Tuning a minibinder against peptidyl-tRNA hydrolase

The starting design was a 78-residue minibinder that laid two helices against peptidyl-tRNA hydrolase, the enzyme that frees tRNA from unfinished peptides. Every structure and binding effect described here was computed, not measured.

Target sequence: MEREIVQYHIVNSDLIKAYNVPSSKMSVQIGHGCTIIAVEYGHTNLFKEWYGERGNKQKKIVLRGKEKELNKLIELGAIPVYDNGINHVPPGSMTEVVFPPMPKEEAPKIIKRLQIYNG

Starting design: SEEEEREWLEQALINLKRSLRQLVRIVERAEKKGRPTSMVKFRLRIRLKFAEKTEKKLGKPDEEFEKLRKKVKEKLAQ

A model of the two together, with the target as the first chain:
Amino acid sequence: MEREIVQYHIVNSDLIKAYNVPSSKMSVQIGHGCTIIAVEYGHTNLFKEWYGERGNKQKKIVLRGKEKELNKLIELGAIPVYDNGINHVPPGSMTEVVFPPMPKEEAPKIIKRLQIYNG
Amino acid sequence: SEEEEREWLEQALINLKRSLRQLVRIVERAEKKGRPTSMVKFRLRIRLKFAEKTEKKLGKPDEEFEKLRKKVKEKLAQ
């Protein structure tokens, strides 16, 4: 009944390595991404389905990728999340990208090859 | 140190210019697809304010940023 709808997050592994960003700070950035999606896409049918229609569980998958991959994902519709300089990361650093909820089978092939963020 | 702070601010302005270019492209794609742009433009406006503050703290004009600032303001006025 119910196709699997997923909100994909892809954290910036280059940023994490360069600044030794702890998982607690990345968790905040993922939360920021969730807020952007809810505010900007909450009216869409896919968001509503993901949010709870027909027993959906608000599934999120958090991956990691290099900045080059994140830039390509932005071209495919991902929304960049930027930081304001928490814990010595310069302002304007891209911490992750997030897709609006989508059917799992429609995910770009790039994200299917990315590793899970084990933070 | 003043040198470390200056280097940090220089890196921040580089990052902020990149983020402004990316957000402008996102606004343009949303306009092309007929999607609402008000919240993306709000994010763009916030980023611009941070970039302007950073340039002021650095105390020297950045020609590339001045061109970008003009483009961003034109986009925000639409």
């Amino acid at each position: 009944m119910e196709r699997e709808i997923v909100q994909y997050h892809i954290v910036n592994s280059d940023l994490i390595k360069a600044y030794n960003v702890p998982s607690s700070k990345m968790s905040v950035q993922i939360g920021h991404g969730c807020t952007i999606i809810a505010v900007e896409y909450g009216h869409t049918n896919l968001f509503k389905e993901w949010y709870g229609e027909r027993g959906n569980k608000q599934k999120k998958i958090v991956l990691r990728g290099k900045e080059k991959e994140l830039n390509k994902l932005i071209e495919l519709g991902a929304i960049p999340v930027y930081d304001n300089g928490i814990n010595h990361v310069p302002p304007g650093s891209m911490t992750e990208v997030v897709f609006p909820p989508m059917p799992k089978e429609e995910a770009p092939k790039i994200i299917k090859r990315l590793q899970i963020y084990n933070g | 140190s003043e040198e470390e702070e200056r280097e940090w601010l220089e890196q921040a302005l580089i990052n902020l210019k990149r983020s402004l270019r990316q957000l402008v492209r996102i606004v343009e794609r949303a306009e092309k697809k007929g999607r609402p742009t008000s919240m993306v433009k709000f994010r763009l406006r916030i980023r611009l304010k941070f970039a302007e503050k950073t340039e002021k703290k650095l105390g020297k004009p950045d020609e590339e940023f001045e061109k970008l600032r003009k483009k961003v303001k034109e986009k925000l006025a639409q």

Helix 1 supplied most of the interface. Near its start, the binder's W8, Q11, A12, N15 and L16 gathered around the target stretch from H88 to S93, where a proline-containing loop runs into a strand. In the middle, the binder's S19 and L23 leaned on target Y82, while its Q22 hydrogen-bonded to target N71 and Y82. Farther along, binder I26 rested on target P80, and binder R29 reached the backbone of target I74.

On helix 2, the binder's M39 and R43 met the target helix carrying I36, V39 and E40. The binder's R47 and F50 covered the target segment from Y82 to N84.

Each round tested a swap in the binder, made on the running best, meaning the top design up to that point.

1. The binder bearing N15→E was predicted to stick to the target worse than the starting design. The asparagine had sat against target G92 and hydrogen-bonded to S93. Glutamate is longer, carries a negative charge and cannot donate a hydrogen bond, any of which might spoil that fit. The variant could not be placed reliably on the target, so its contacts were unknown.

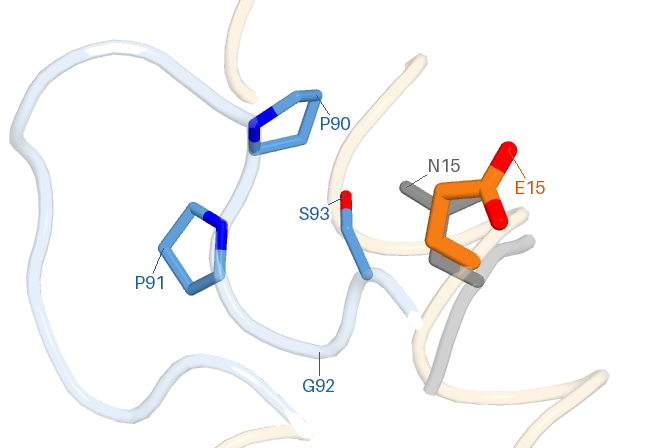
N15→E, with the old side chain in gray, the new one in orange, and target residues P90, P91, G92 and S93 in blue. The close-ups each come from a single predicted structure, whose polar contacts are dashed; a bond that most other predictions lack is treated as absent in the text.

2. The L16→P swap reduced predicted affinity for the target. Leucine had covered target P91 and G92, and with proline no dependable binding arrangement emerged. Proline has less reach and lacks the backbone NH that a helix uses to hold its shape, so it may have both removed a contact and distorted helix 1.

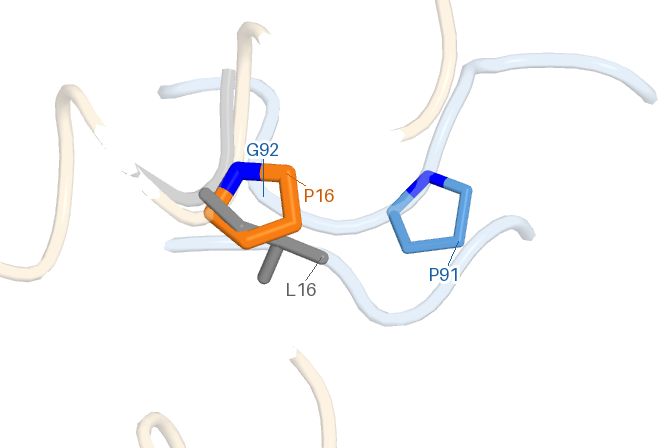
L16→P laid onto the earlier design's pose, beside target P91 and G92.

3. In terms of modelled binding, L16→I was a step backward from the running best. How this variant sat was also uncertain. Isoleucine matches leucine in size and greasiness, but branches closer to the backbone and is less at home in a helix. Together with the proline result, this suggested that leucine's shape against target P91 and G92, or its liking for helices, mattered beyond being nonpolar.

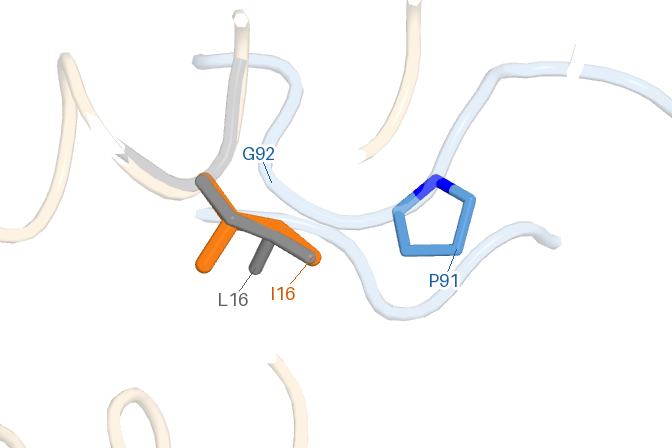
L16→I overlaid on the earlier design's pose, with target P91 and G92.

4. S19→W yielded a binder expected to grip the target less firmly than the running best. The small serine had been tucked against target Y82. Two aromatic rings can pair well, but only if there is room, and tryptophan was probably too large for this gap. No trustworthy complex was available to confirm that.

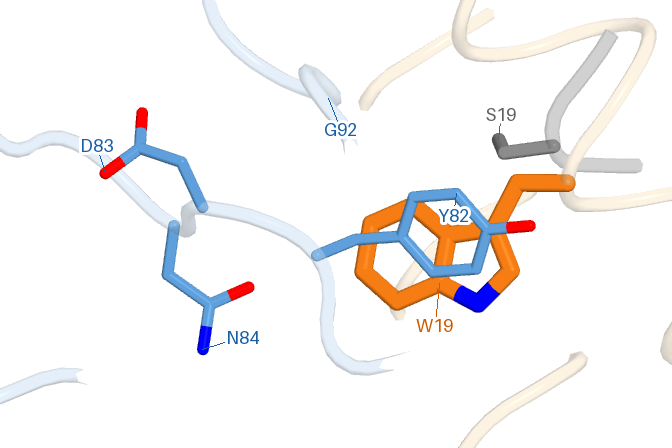
S19→W near target Y82, D83, N84 and G92.

5. With A12→E, the binder was expected to bind less tightly. Alanine's methyl group had touched the ring of target P91, a compact nonpolar contact. The variant's position on the target was unresolved, but a plausible reading is that glutamate brought extra bulk, along with a charge that a proline ring cannot satisfy.

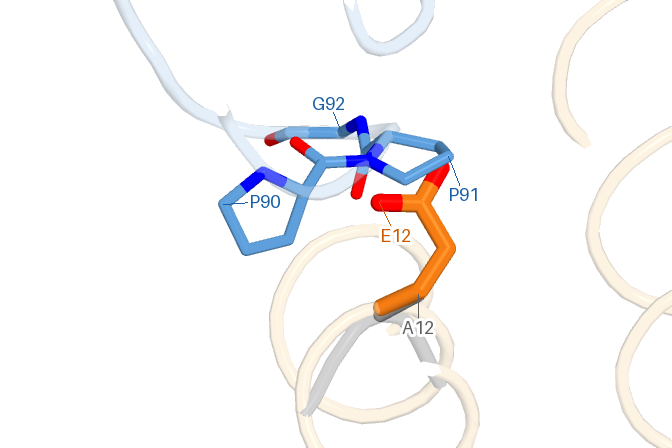
A12→E placed on the earlier design's pose, next to target P90, P91 and G92.

6. The model suggested that N15→Q left affinity lower than before. Glutamine keeps asparagine's amide and adds just one carbon to the chain, yet the binder no longer docked convincingly. Charge alone was therefore unlikely to explain round 1. The amide seemed to need a particular distance from the helix to meet target S93.

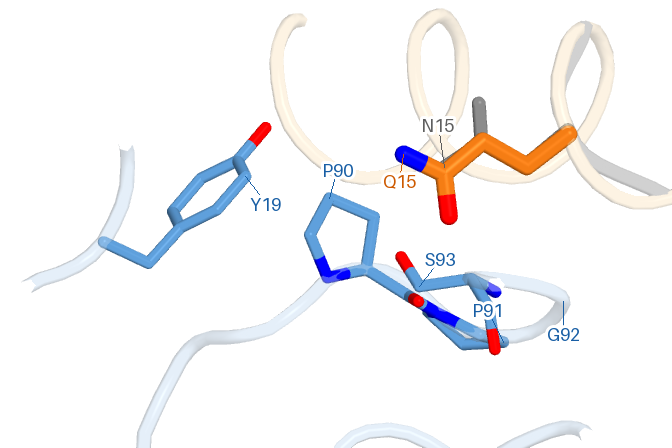
N15→Q laid onto the earlier design's pose, among target Y19, P90, P91, G92 and S93.

7. The binder bearing N15→T was predicted to hold the target less well than the running best. Threonine can form hydrogen bonds, but its short, branched side chain may not reproduce asparagine's fit at target G92 and S93. Its placement was too doubtful to tell. The starting design remained the running best.

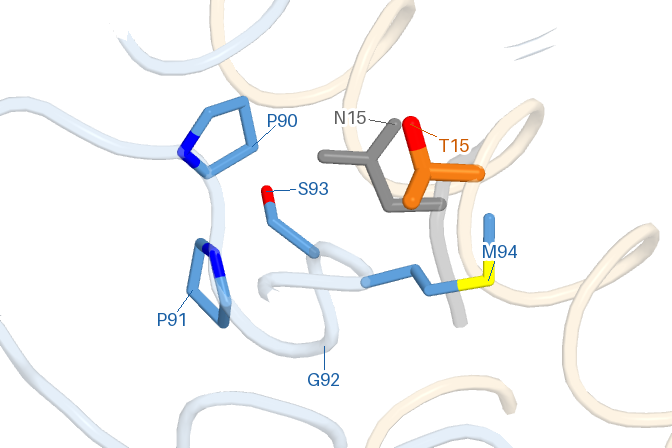
N15→T alongside target P90, P91, G92, S93 and M94.

8. The A30→K swap enhanced predicted affinity for the target. Alanine, late in helix 1, had made no lasting contact, whereas lysine just grazed target E40 and Y41. Meanwhile, binder R43 gave up its salt bridge with target E40 and gained a hydrogen bond to the backbone of target P80. The benefit may have come from the new positive charge near that glutamate, from the rearranged arginine, or from both. K30 was carried forward.

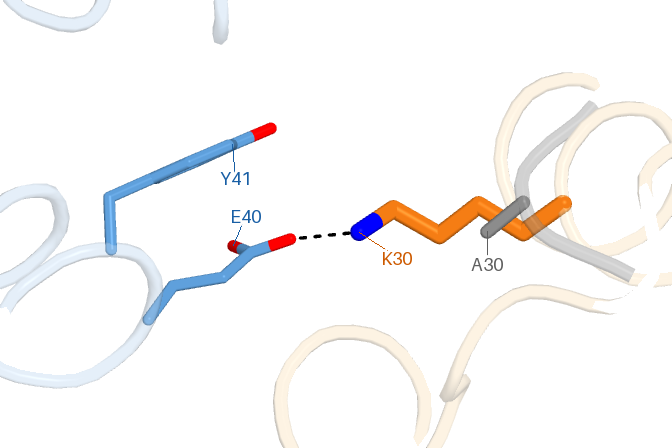
A30→K with target E40 and Y41.

9. For computed binding, S19→A was an improvement over the running best. Alanine lay against target Y82 just as serine had, so the contacts alone did not explain the gain. Removing the hydroxyl may have spared the cost of burying a polar group, and alanine also favors helices. Unlike the tryptophan of round 4, it demanded no extra space. The running best now held A19 and K30.

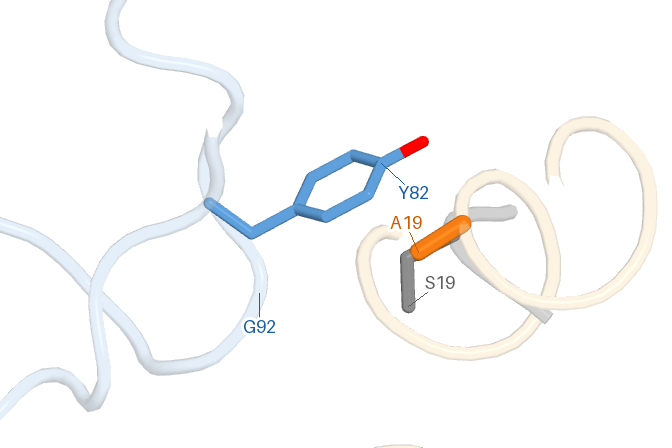
S19→A beside target Y82 and G92.

10. A12→F gave a binder predicted to grip the target far less firmly than the running best. Phenylalanine touched target G92 as well as P91, but its neighbors paid: binder L16 lost its hold on those same residues, and binder N15 no longer nestled against target S93. A new contact between binder M39 and target E40 did not compensate. As with glutamate, a larger side chain here appeared to crowd the target loop.

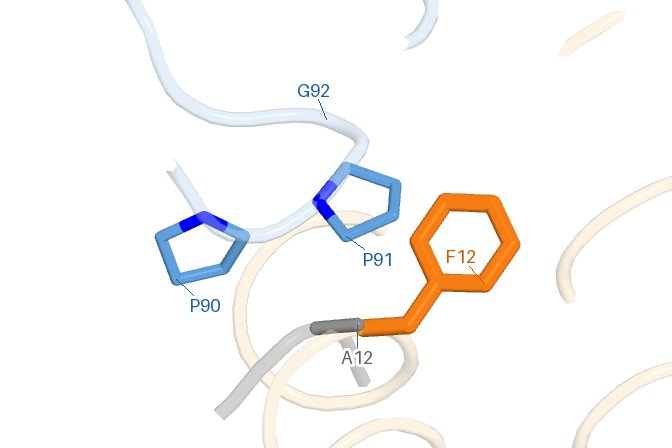
A12→F next to target P90, P91 and G92.

11. With R18→L, binding was expected to be weaker. In the running best, this arginine formed a salt bridge with target E67 and a hydrogen bond to the backbone of target G92. Leucine's side chain can do neither, and it found no stable contact of its own. The position seemed to call for a long side chain with a charged, hydrogen-donating tip.

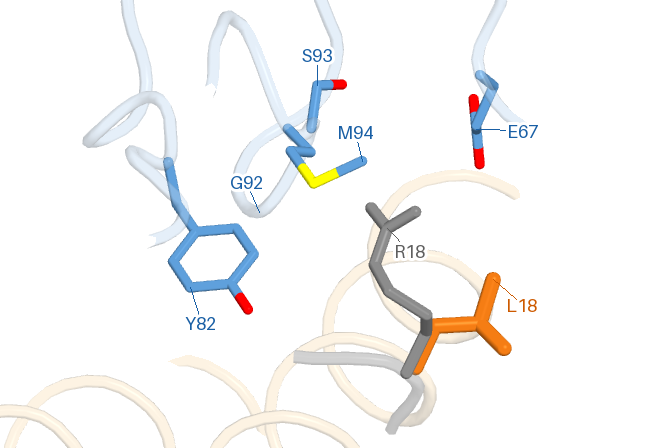
R18→L with target E67, Y82, G92, S93 and M94.

12. The model suggested that I26→N left affinity far lower than before. Isoleucine had been seated on target I74 and P80, a nonpolar patch, and the variant had no convincing bound arrangement. Asparagine's amide is costly to pull out of water, and these hydrocarbon side chains offer it no hydrogen bonds in return, which likely accounted for the drop.

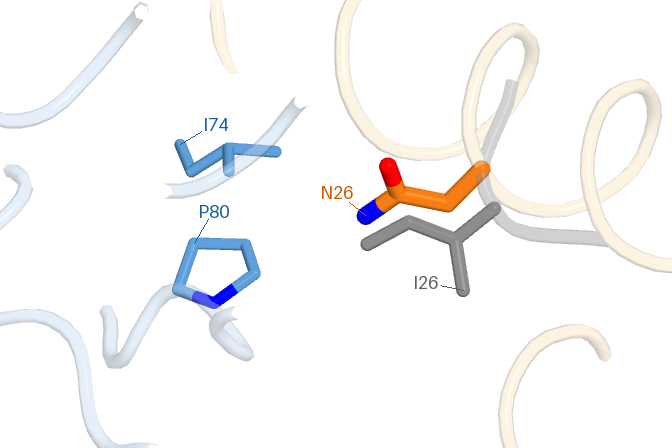
I26→N beside target I74 and P80.

13. The binder bearing A19→M was predicted to stick far worse than the running best. Methionine still touched target Y82, but binder N15 lost its packing against target S93, and binder F50 came away from target N84. Losses on both helices suggested that the longer side chain acted as a wedge. That fit the series at this position, where alanine beat serine and both bulky replacements were setbacks.

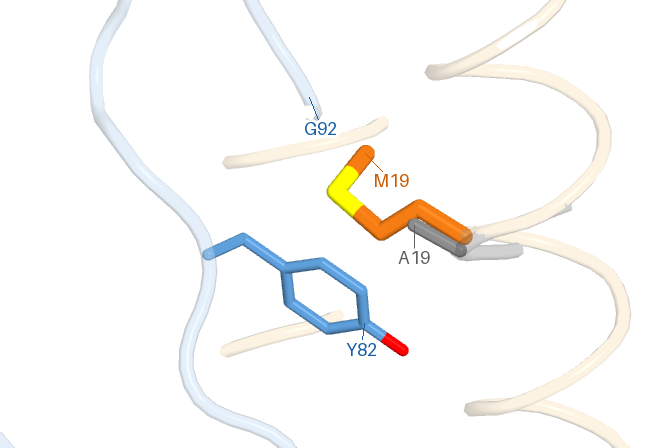
A19→M near target Y82 and G92.

14. The R18→E swap sharply reduced computed affinity. Glutamate kept neither the salt bridge to target E67 nor the bond to the G92 backbone, and binder R25 also lost its salt bridge with target E75. Where leucine had merely removed the positive charge, glutamate reversed it. Repulsion from this acidic part of the target could explain the larger penalty.

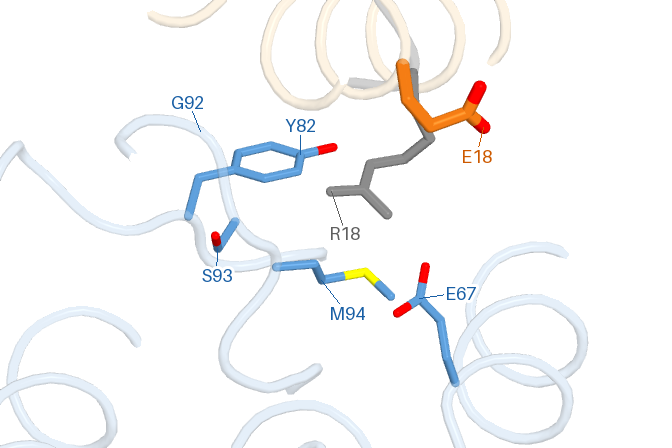
R18→E among target E67, Y82, G92, S93 and M94.

15. In terms of predicted binding, R47→Q was a step up from the running best. Like arginine, glutamine lay against target Y82 and hydrogen-bonded to N84, so the contacts offered no clear reason. Perhaps a shorter, neutral side chain did the same job with less flexibility to give up. Q47 joined A19 and K30 in the running best.

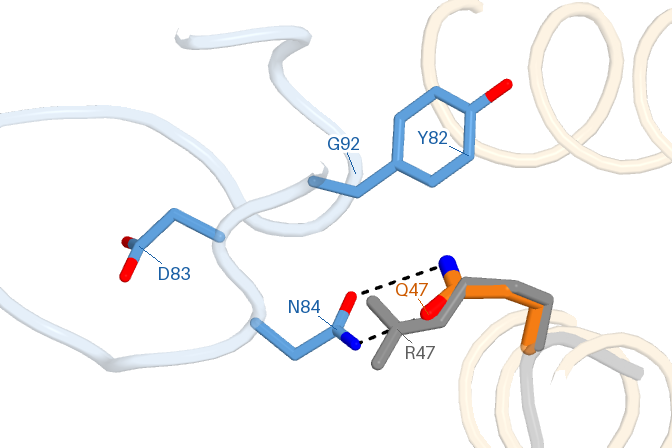
R47→Q alongside target Y82, D83, N84 and G92.

16. L23→F yielded a binder with a much weaker modelled grip than the running best. Phenylalanine kept leucine's contact with target Y82, but the polar network nearby came apart. Binder Q22 lost its hydrogen bonds to target N71 and Y82, and binder R18 lost its bond to the backbone of target G92. The rigid ring probably nudged helix 1 out of position.

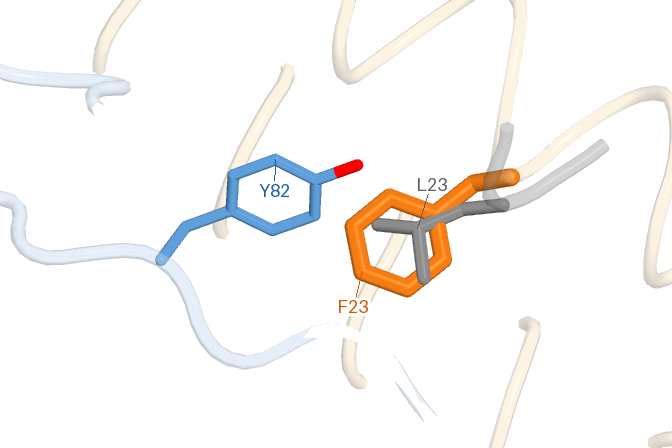
L23→F beside target Y82.

17. With M39→L, the binder was expected to bind about as tightly as before. Leucine retained methionine's contact with target V39 and added one with E40, while the salt bridge that binder K30 had by then formed with target E40 disappeared. The gain and loss may have cancelled out. The running best kept its methionine.

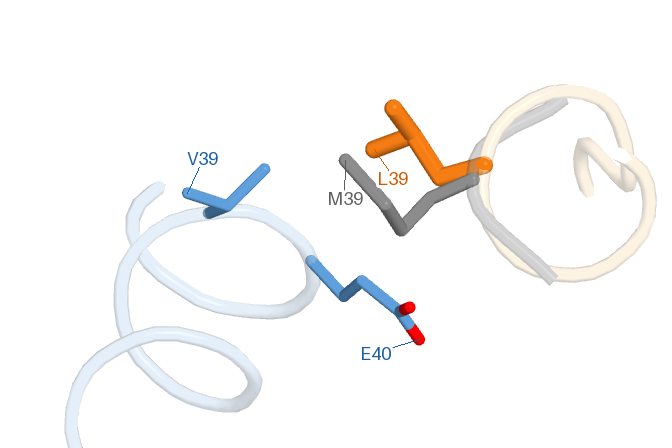
M39→L with target V39 and E40.

18. The model suggested that S38→R left affinity roughly where it was. Neither serine nor arginine made a persistent contact from this spot on helix 2, so the added charge apparently had no partner on the target. The swap was not kept.

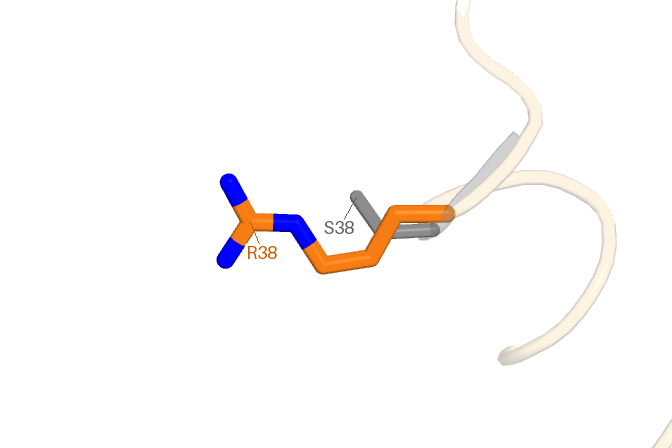
S38→R, with no target residue near enough to be drawn.

The best design overall was the one from round 15, carrying S19→A/A30→K/R47→Q. It was predicted to bind far better than the starting design, and its interface was modelled with confidence.

Final design: SEEEEREWLEQALINLKRALRQLVRIVERKEKKGRPTSMVKFRLRIQLKFAEKTEKKLGKPDEEFEKLRKKVKEKLAQ

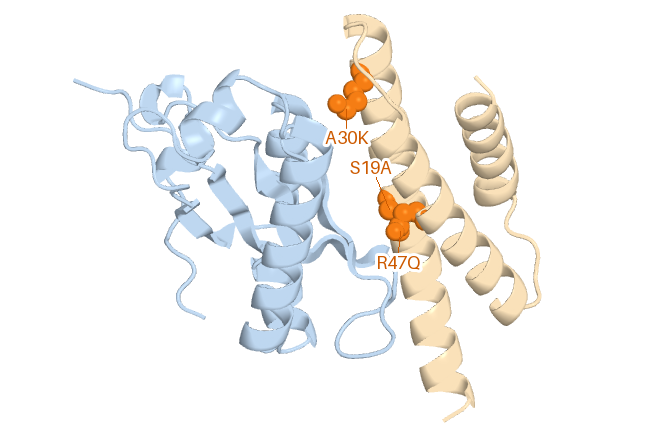
The final complex, with the target in pale blue, the binder in pale orange, and the side chains changed by S19→A/A30→K/R47→Q as orange spheres.

For this target, the predictions favor a helix that lies close against the P90 to S93 stretch and the strand bearing P80 and Y82. That means alanine at binder positions 12 and 19, facing target P91 and Y82 respectively. Around them, the binder's preferred side chains are medium-sized and nonpolar: leucine at 16 and 23, and isoleucine at 26. At binder position 15, asparagine suits target G92 and S93 better than any of the polar alternatives tried.

The predictions also favor positive charge where it can reach an acidic partner, with binder R18 meeting target E67 and binder K30 meeting target E40. On helix 2, they prefer glutamine to arginine at 47, beside target Y82 and N84, and accept methionine or leucine at 39. The binder's W8, Q11, Q22, R25, R29, R43 and F50 also contact the target, but were never swapped, so their best side chains remain open.

What the predictions disfavor in the binder is bulk at 12, 19 or 23, proline or isoleucine at 16, a polar amide at 26, and removing or reversing the charge at 18. A larger side chain can keep its own contact while costing its neighbors theirs, so a swap is best judged across the whole interface.